The target is 3-dehydroquinate dehydratase from Stenotrophomonas, possibly a single domain of it: MSLLLIRHSRETVLPDTFQLPAEIAGHRLDCCHCSSLQALAACLREAGSRRPQWVLIENASTDEAQWATHGATVCNALDLLPVPYIEIARHDADTLEAHLHPSHAATALVVCSSGDDDARRLSLAITARLLQRGQEN

The starting binder is a 116-residue nanobody: QLQLVESGGGLVQAGGSLRLSCTASGSVFLMGWFRQGPGKEREFVAYIFTDDDETYYADSVKGRFTISRDNAKNTLYLQMNSLKSEDTAVYYCAALDSGVNLKMVWGKGTRVTVSS

Modelled complex:
């Protein structure tokens, strides 16, 4: 069983990626990087094929023109995603919810400007607990 | 609907203490504190999970702040000691609703001002 972290940013390999754990609550954490909204939509569609238990989407700042051009494609990919997801961002304006309002809403929006690591740690802890709740059902 | 009611903010001199409280009106999965300082973005302070009371702290507050929860009262506390001017912020209570949608809910905030 796996969890998928999608890191969406225009170009950066972030130093904090080396701190990611290999597993969370006994599930392998897979990570990928997307450098455009079009690539993000492709990553989301491929996530359905891998069938992770949860998707975590970390978004960095995106050019306003990209939302107008590719936002609908990302929104459709979110609506078709067959698993729950959590957004991670430094700013409210970086979230997909701020731009798209998909029918398949994120379970949580974790926005922390103090550093990407804090929002990511909280998102991972939330996901671990939700996995445990799902086992009890 | 889950509602969060915050209290305890105020003006305090550096080195002083304050205790913030937040009462939730329904079942919660997680409760925590976030803050937004002047001209800054919202940042994590501390959180606690309601199933096992596991706690986490931002490095900037570790050793000075203590998060705790009273399960019977469905109330979250943040004890803030050794306050610094950089702790000046609006402090927000946040909770993840344990209902069907598991939606994050935010309080309206309580202002803490630390004067030197």
């Amino acid at each position: 069983m796996s969890l998928l972290l999608i890191r969406h940013s225009r170009e950066t390999v972030l130093p904090d990626t080396f701190q990611l754990p290999a597993e969370i609550a006994g599930h392998r954490l897979d990570c990928c990087h997307c450098s455009s909204l079009q690539a993000l939509a492709a990553c989301l569609r491929e996530a359905g094929s891998r069938r992770p238990q949860w998707v975590l989407i970390e978004n960095a700042s995106t050019d306003e023109a990209q939302w107008a051009t590719h936002g609908a494609t990302v929104c459709n990919a979110l609506d078709l995603l067959p698993v729950p997801y959590i957004e991670i961002a430094r700013h409210d304006a970086d979230t997909l919810e701020a731009h798209l309002h998909p029918s398949h809403a994120a379970t949580a929006l974790v926005v922390c400007s103090s550093g990407d690591d804090d929002a990511r740690r909280l998102s991972l802890a939330i996901t671990a607990r939700l996995l445990q709740r799902g086992q009890e059902n | 609907q889950l509602q969060l009611v915050e209290s305890g903010g105020g003006l305090v001199q550096a080195g002083g203490s304050l205790r913030l409280s937040c009462t939730a009106s329904g079942s919660v999965f997680l409760m925590g504190w976030f803050r937004q300082g002047p001209g800054k973005e919202r940042e994590f302070v501390a959180y606690i999970f309601t199933d096992d009371d596991e706690t986490y702290y931002a490095d900037s507050v570790k050793g000075r702040f203590t998060i705790s929860r009273d399960n019977a009262k469905n109330t979250l506390y943040l004890q803030m000691n050794s306050l610094k001017s950089e702790d000046t912020a609006v402090y927000y209570c946040a909770a993840l609703d344990s209902g069907v949608n598991l939606k994050m809910v935010w309080g309206k905030g309580t202002r803490v001002t630390v004067s030197s």

The site includes a helical face of the target carrying Asp118, Leu122, Ala125, Ile126, Arg129, Leu130 and Arg133, a strand from Ala108 to Cys112 with its flanking loops, and nearby Glu97. Numbering is sequential along each chain and follows no antibody scheme. All structures and binding effects described here are inferred by computation rather than observed.

Is D51Y bad news for the starting design's binding?

Prediction: Yes, binding is expected to suffer. Binder Asp51 forms a salt bridge with target Arg129, which an uncharged tyrosine cannot do. The mutant has no reliable pose, so blaming the lost charge is an inference. The starting design remains the running best.

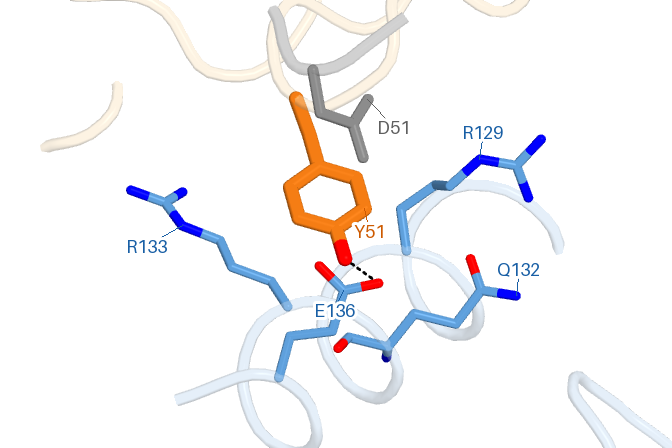
D51Y near target Arg129, Gln132, Arg133 and Glu136, with the old side chain gray, the new one orange and target residues blue. The close-ups each come from a single predicted structure, whose polar contacts are dashed; only those that persist from model to model count as bonds in the text.

How would you characterise the impact of E54T on the bound state?

Prediction: The modelled bound state is destabilised. Binder Glu54 also pairs with target Arg129, and threonine probably lacks both the charge and the reach to replace it. The mutant cannot be placed with confidence and is dropped.

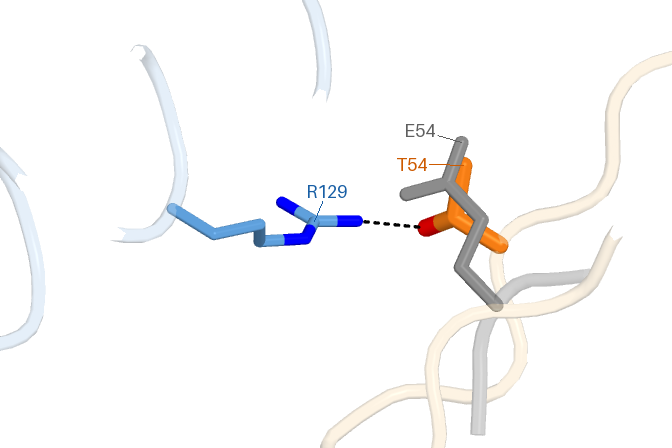
E54T beside target Arg129.

Would Y47H be a gain or a loss for binding to the target?

Prediction: Neither, as computed binding is about the same. Binder Tyr47 rests against target Leu122 and Ala125, while the smaller histidine ring reaches only Leu122. That suggests the contact with Ala125 adds little here. Tyr47 stays.

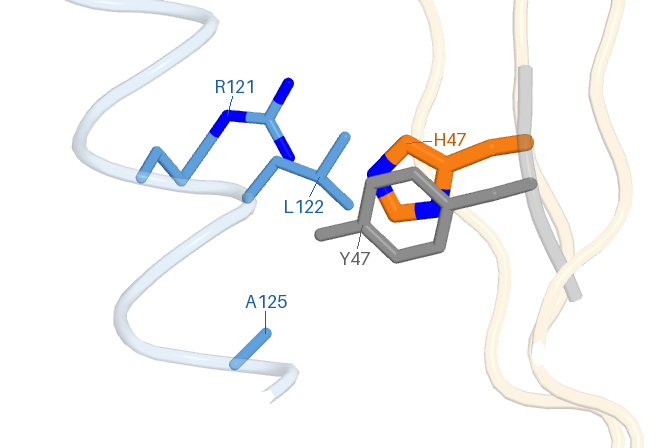
Y47H with target Arg121, Leu122 and Ala125.

True or false: the F49M mutant would outperform the running best in binding the target?

Prediction: False, it is expected to underperform. Binder Phe49 lies against target Ala125, Ile126 and Arg129, whereas the mutant finds no convincing pose. Methionine is hydrophobic too, so this patch may prefer a flat, rigid ring to a flexible chain. The mutation is discarded.

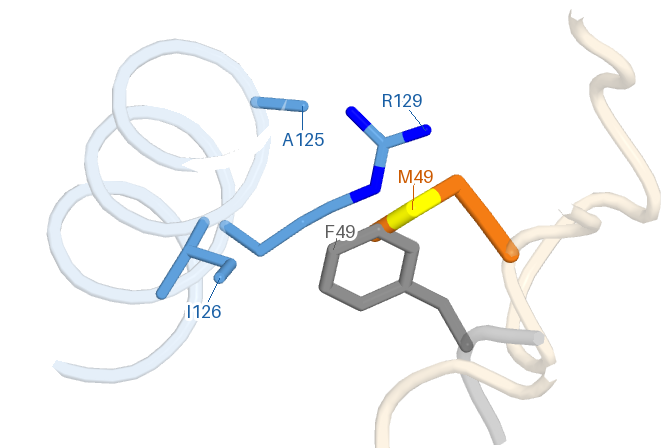
F49M with target Ala125, Ile126 and Arg129.

Imagine a binder that differs from the running best only by D51W. How would its affinity compare?

Prediction: Its computed affinity is lower, so Asp51 stays. Like tyrosine, tryptophan replaces the charge that pairs with target Arg129 with a bulky ring, and again no dependable pose emerges. Extra aromatic surface apparently cannot make up for the acid.

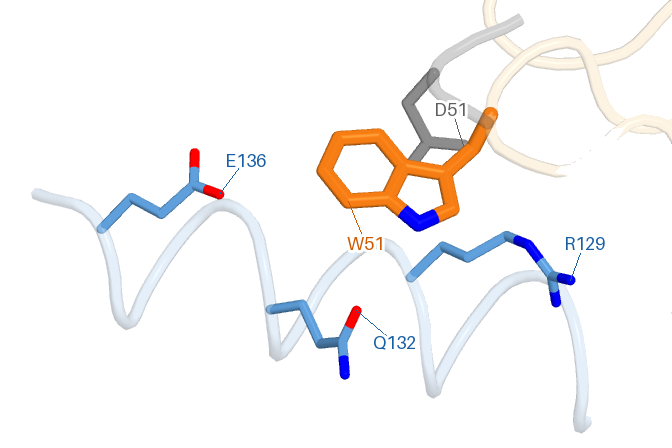
D51W near target Arg129, Gln132 and Glu136.

Frankly, is F49Q bad news for binding?

Prediction: Yes, modelled binding suffers badly, and the mutant is rejected. Its placement is uncertain, but the ring that covered target Ala125, Ile126 and Arg129 is gone. Polar glutamine fares worse than methionine, which suggests that nonpolar character matters here as well as shape.

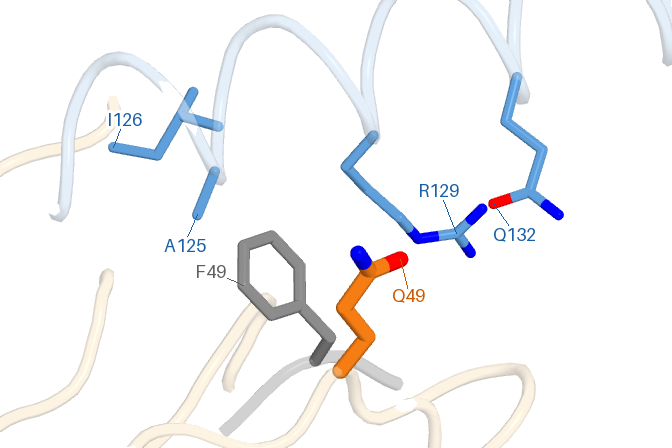
F49Q with target Ala125, Ile126, Arg129 and Gln132.

What does F49W/D97E/S98D do to the bound state?

Prediction: The modelled bound state is stabilised, and this mutant becomes the running best. Binder Trp49 lays a larger ring on the same target residues, Ala125, Ile126 and Arg129. Where binder Ser98 only grazed target Arg133, Asp98 forms a salt bridge. Binder position 97 has no lasting contact before or after.

The pose also shifts, and binder Glu41 loses a backbone hydrogen bond to target Ser113. The broader ring and the new charge pair are both plausible contributors, but no mutation can be credited separately.

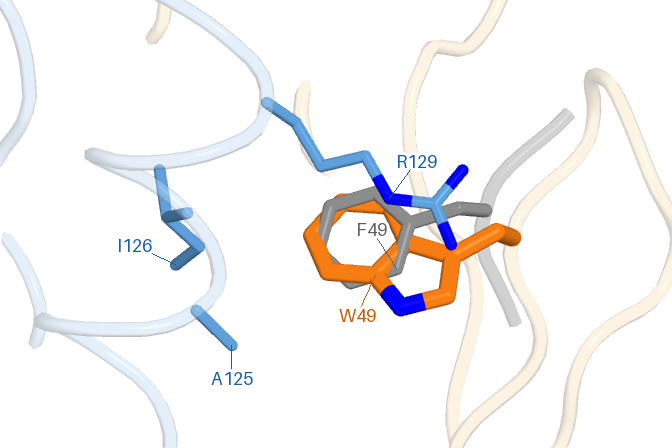
F49W with target Ala125, Ile126 and Arg129.

Would L30R/L96E/G99R be a gain or a loss for binding?

Prediction: A large computed loss, and none of it is kept. Binder Leu30 and Leu96 both sit against target Ile126, while binder Gly99 has no steady partner. The mutant has no trustworthy pose. Putting charges against a hydrophobic side chain is probably costly because they must shed water, though replacing the flexible glycine could also hurt.

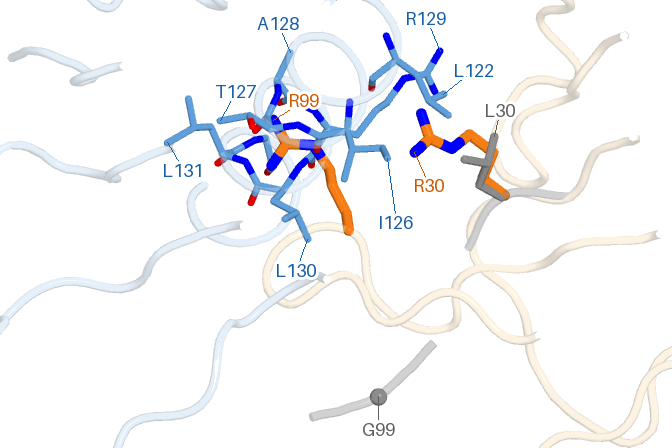
L30R and G99R, with the mutant laid onto the earlier design's pose, near target Leu122 and Ile126 through Gln132.

True or false: D52Q would bind the target better than the running best does?

Prediction: False, it is expected to bind less well. The salt bridge from binder Asp52 to target Arg129 dwindles to a glancing contact with glutamine. An amide can still form hydrogen bonds, so the negative charge seems to be what counts. Asp52 is retained.

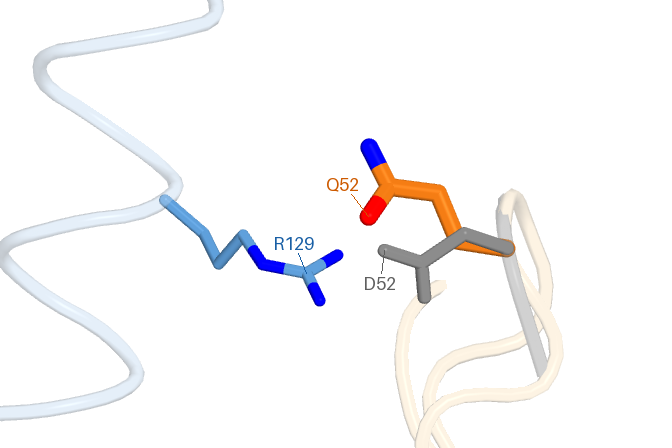
D52Q beside target Arg129.

Suppose the only change to the running best is F29A. How would affinity compare?

Prediction: Modelled affinity is far lower, so Phe29 stays. This binder ring nestles against target Arg129, Leu130 and Arg133, and arginine's long chain and flat tip offer good packing surfaces despite the charge. Alanine's methyl group presumably cannot fill that space, and the mutant settles into no clear pose.

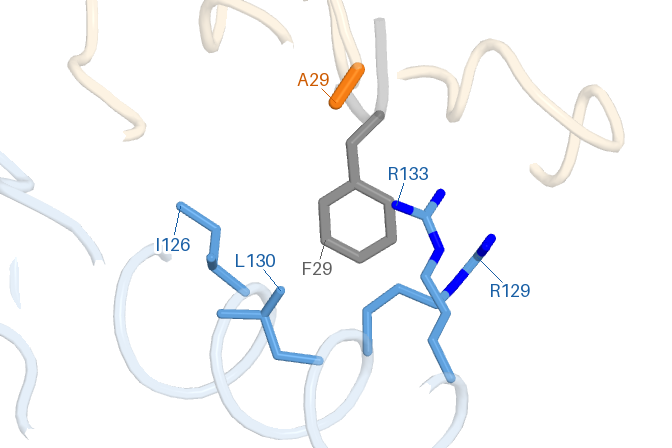
F29A with target Ile126, Arg129, Leu130 and Arg133.

Does N101R spell trouble for binding?

Prediction: No, computed binding rises, and the mutation is carried forward. Binder Asn101 has no steady target contact. Arg101 forms a salt bridge with the target's Glu97, leans on its Ala105 and donates a hydrogen bond to the backbone of its Ala106. Length and positive charge seem to bring these partners within reach.

Elsewhere, binder Glu41 gains a salt bridge with target Arg90, binder Phe44 a backbone hydrogen bond to target Asp118, and binder Leu102 a contact with target Ala108. Some of the benefit may therefore be indirect.

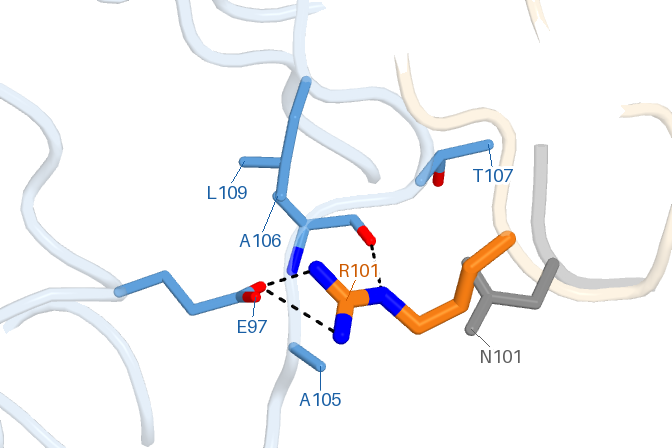
N101R with target Glu97, Ala105, Ala106, Thr107 and Leu109.

How would you describe the effect of D52P/D98S/K103P on the bound state?

Prediction: The modelled bound state is strongly destabilised, and the mutant, which lacks a credible pose, is set aside. It removes the acids that pair with target Arg129 and Arg133, along with the lysine that lies against target Leu109. Proline also constrains the backbone, which could disturb the binder's fit along the target strand. The damage cannot be assigned to any one mutation.

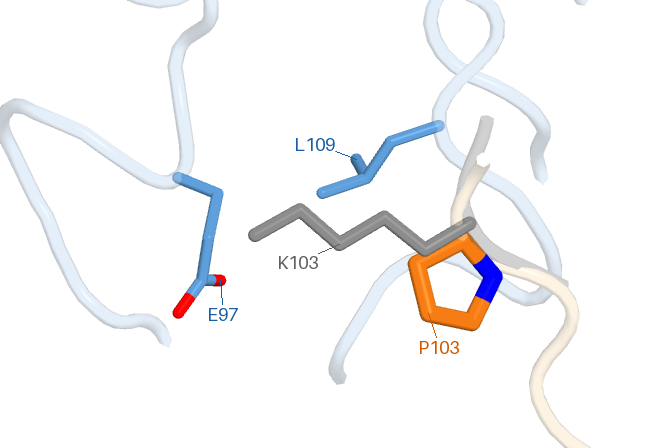
K103P near target Glu97 and Leu109.

Is L102Y a gain or a loss for binding to the target?

Prediction: A computed gain, making this the running best. Like the leucine, binder Tyr102 forms backbone-to-backbone hydrogen bonds with target Thr107 and Leu109 and fits against target Ala108 and Leu130. It adds a hydrogen bond to target Arg133, so tyrosine probably suits a spot where nonpolar surface meets a charged rim.

Meanwhile, binder Phe34 gains contact with target Leu122 as binder Met104 loses it, and binder Phe44 gives up its backbone hydrogen bond to target Asp118.

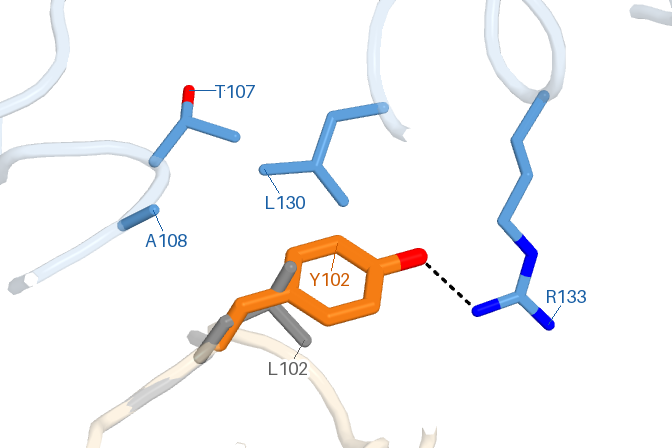
L102Y with target Thr107, Ala108, Leu130 and Arg133.

True or false: the D51E mutant would outperform the running best?

Prediction: False, the two are expected to roughly tie, and Asp51 stays. The longer Glu51 trades a salt bridge with target Arg129 for one with Arg133. Binder Tyr102 and Met104 pick up contacts with target Thr107 and Leu122 respectively, while binder Phe34 and Phe44 lose theirs with target Leu122 and Asp118. Taken with the aromatic replacements, this suggests position 51 needs an acid but can use either arginine.

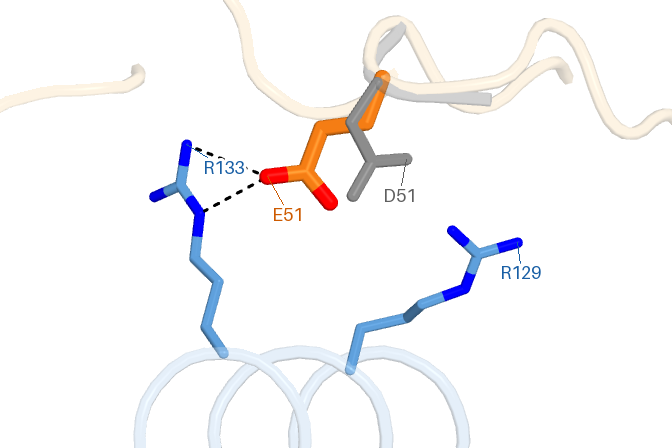
D51E with target Arg129 and Arg133.

Picture the running best with D51E/Y102P/K103L added. How would its affinity compare?

Prediction: Its computed affinity is far lower, and the mutant is dropped. Binder Glu51 again switches to target Arg133. Binder Pro102 merely brushes target Thr107, Ala108 and Leu130, with none of the tyrosine's hydrogen bonds, and binder Leu103 loses the lysine's contact with target Leu109.

The losses spread. Binder Met104 no longer pairs with the backbone of target Leu109 or touches target Val110, and binder Arg42 loses its hydrogen bond to target Ser113. Since D51E alone is about neutral, suspicion falls on the other mutations, especially proline, which has no backbone NH for strand pairing.

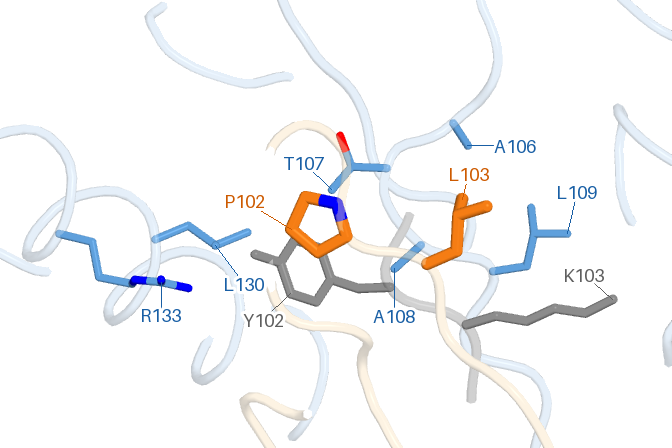
Y102P and K103L with target Ala106 through Leu109, Leu130 and Arg133.

The best design overall carries F49W/D97E/S98D/N101R/L102Y: QLQLVESGGGLVQAGGSLRLSCTASGSVFLMGWFRQGPGKEREFVAYIWTDDDETYYADSVKGRFTISRDNAKNTLYLQMNSLKSEDTAVYYCAALEDGVRYKMVWGKGTRVTVSS

It is predicted to bind far better than the starting design, with moderate confidence in the modelled interface.

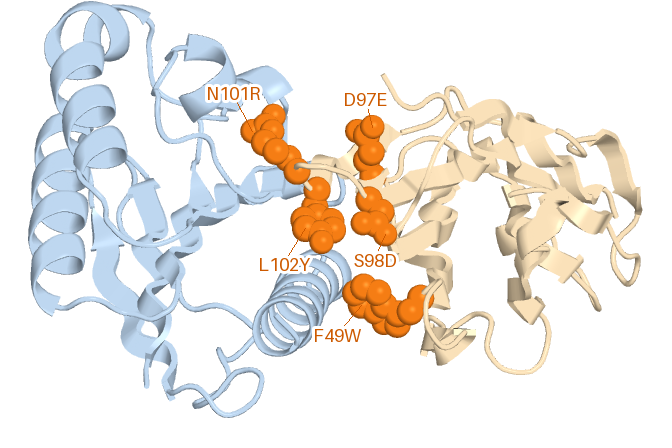
The whole final complex, with the target pale blue, the binder pale orange and side chains that differ from the start as orange spheres.

What does this target want from a binder? Along its helix, the predictions favor aromatic packing surrounded by negative charge. Binder Phe29 and a large ring at position 49 cover the target's surface from Ala125 to Arg133, with binder Leu30 and Leu96 against target Ile126. Acids at binder positions 51, 52 and 54 pair with target Arg129, and binder Asp98, never tested alone, pairs with target Arg133. There is some latitude, as position 51 accepts glutamate and position 47 histidine.

Along the target's strand, the predictions favor backbone pairing through binder positions 102 and 104, with tyrosine at 102 reaching target Arg133 and arginine at 101 reaching target Glu97. They argue against neutralising the acids around target Arg129 or removing the rings at binder positions 29 and 49. On the less direct evidence of combined mutations, they also discourage charges facing target Ile126 and prolines in the binder segment that runs beside the strand.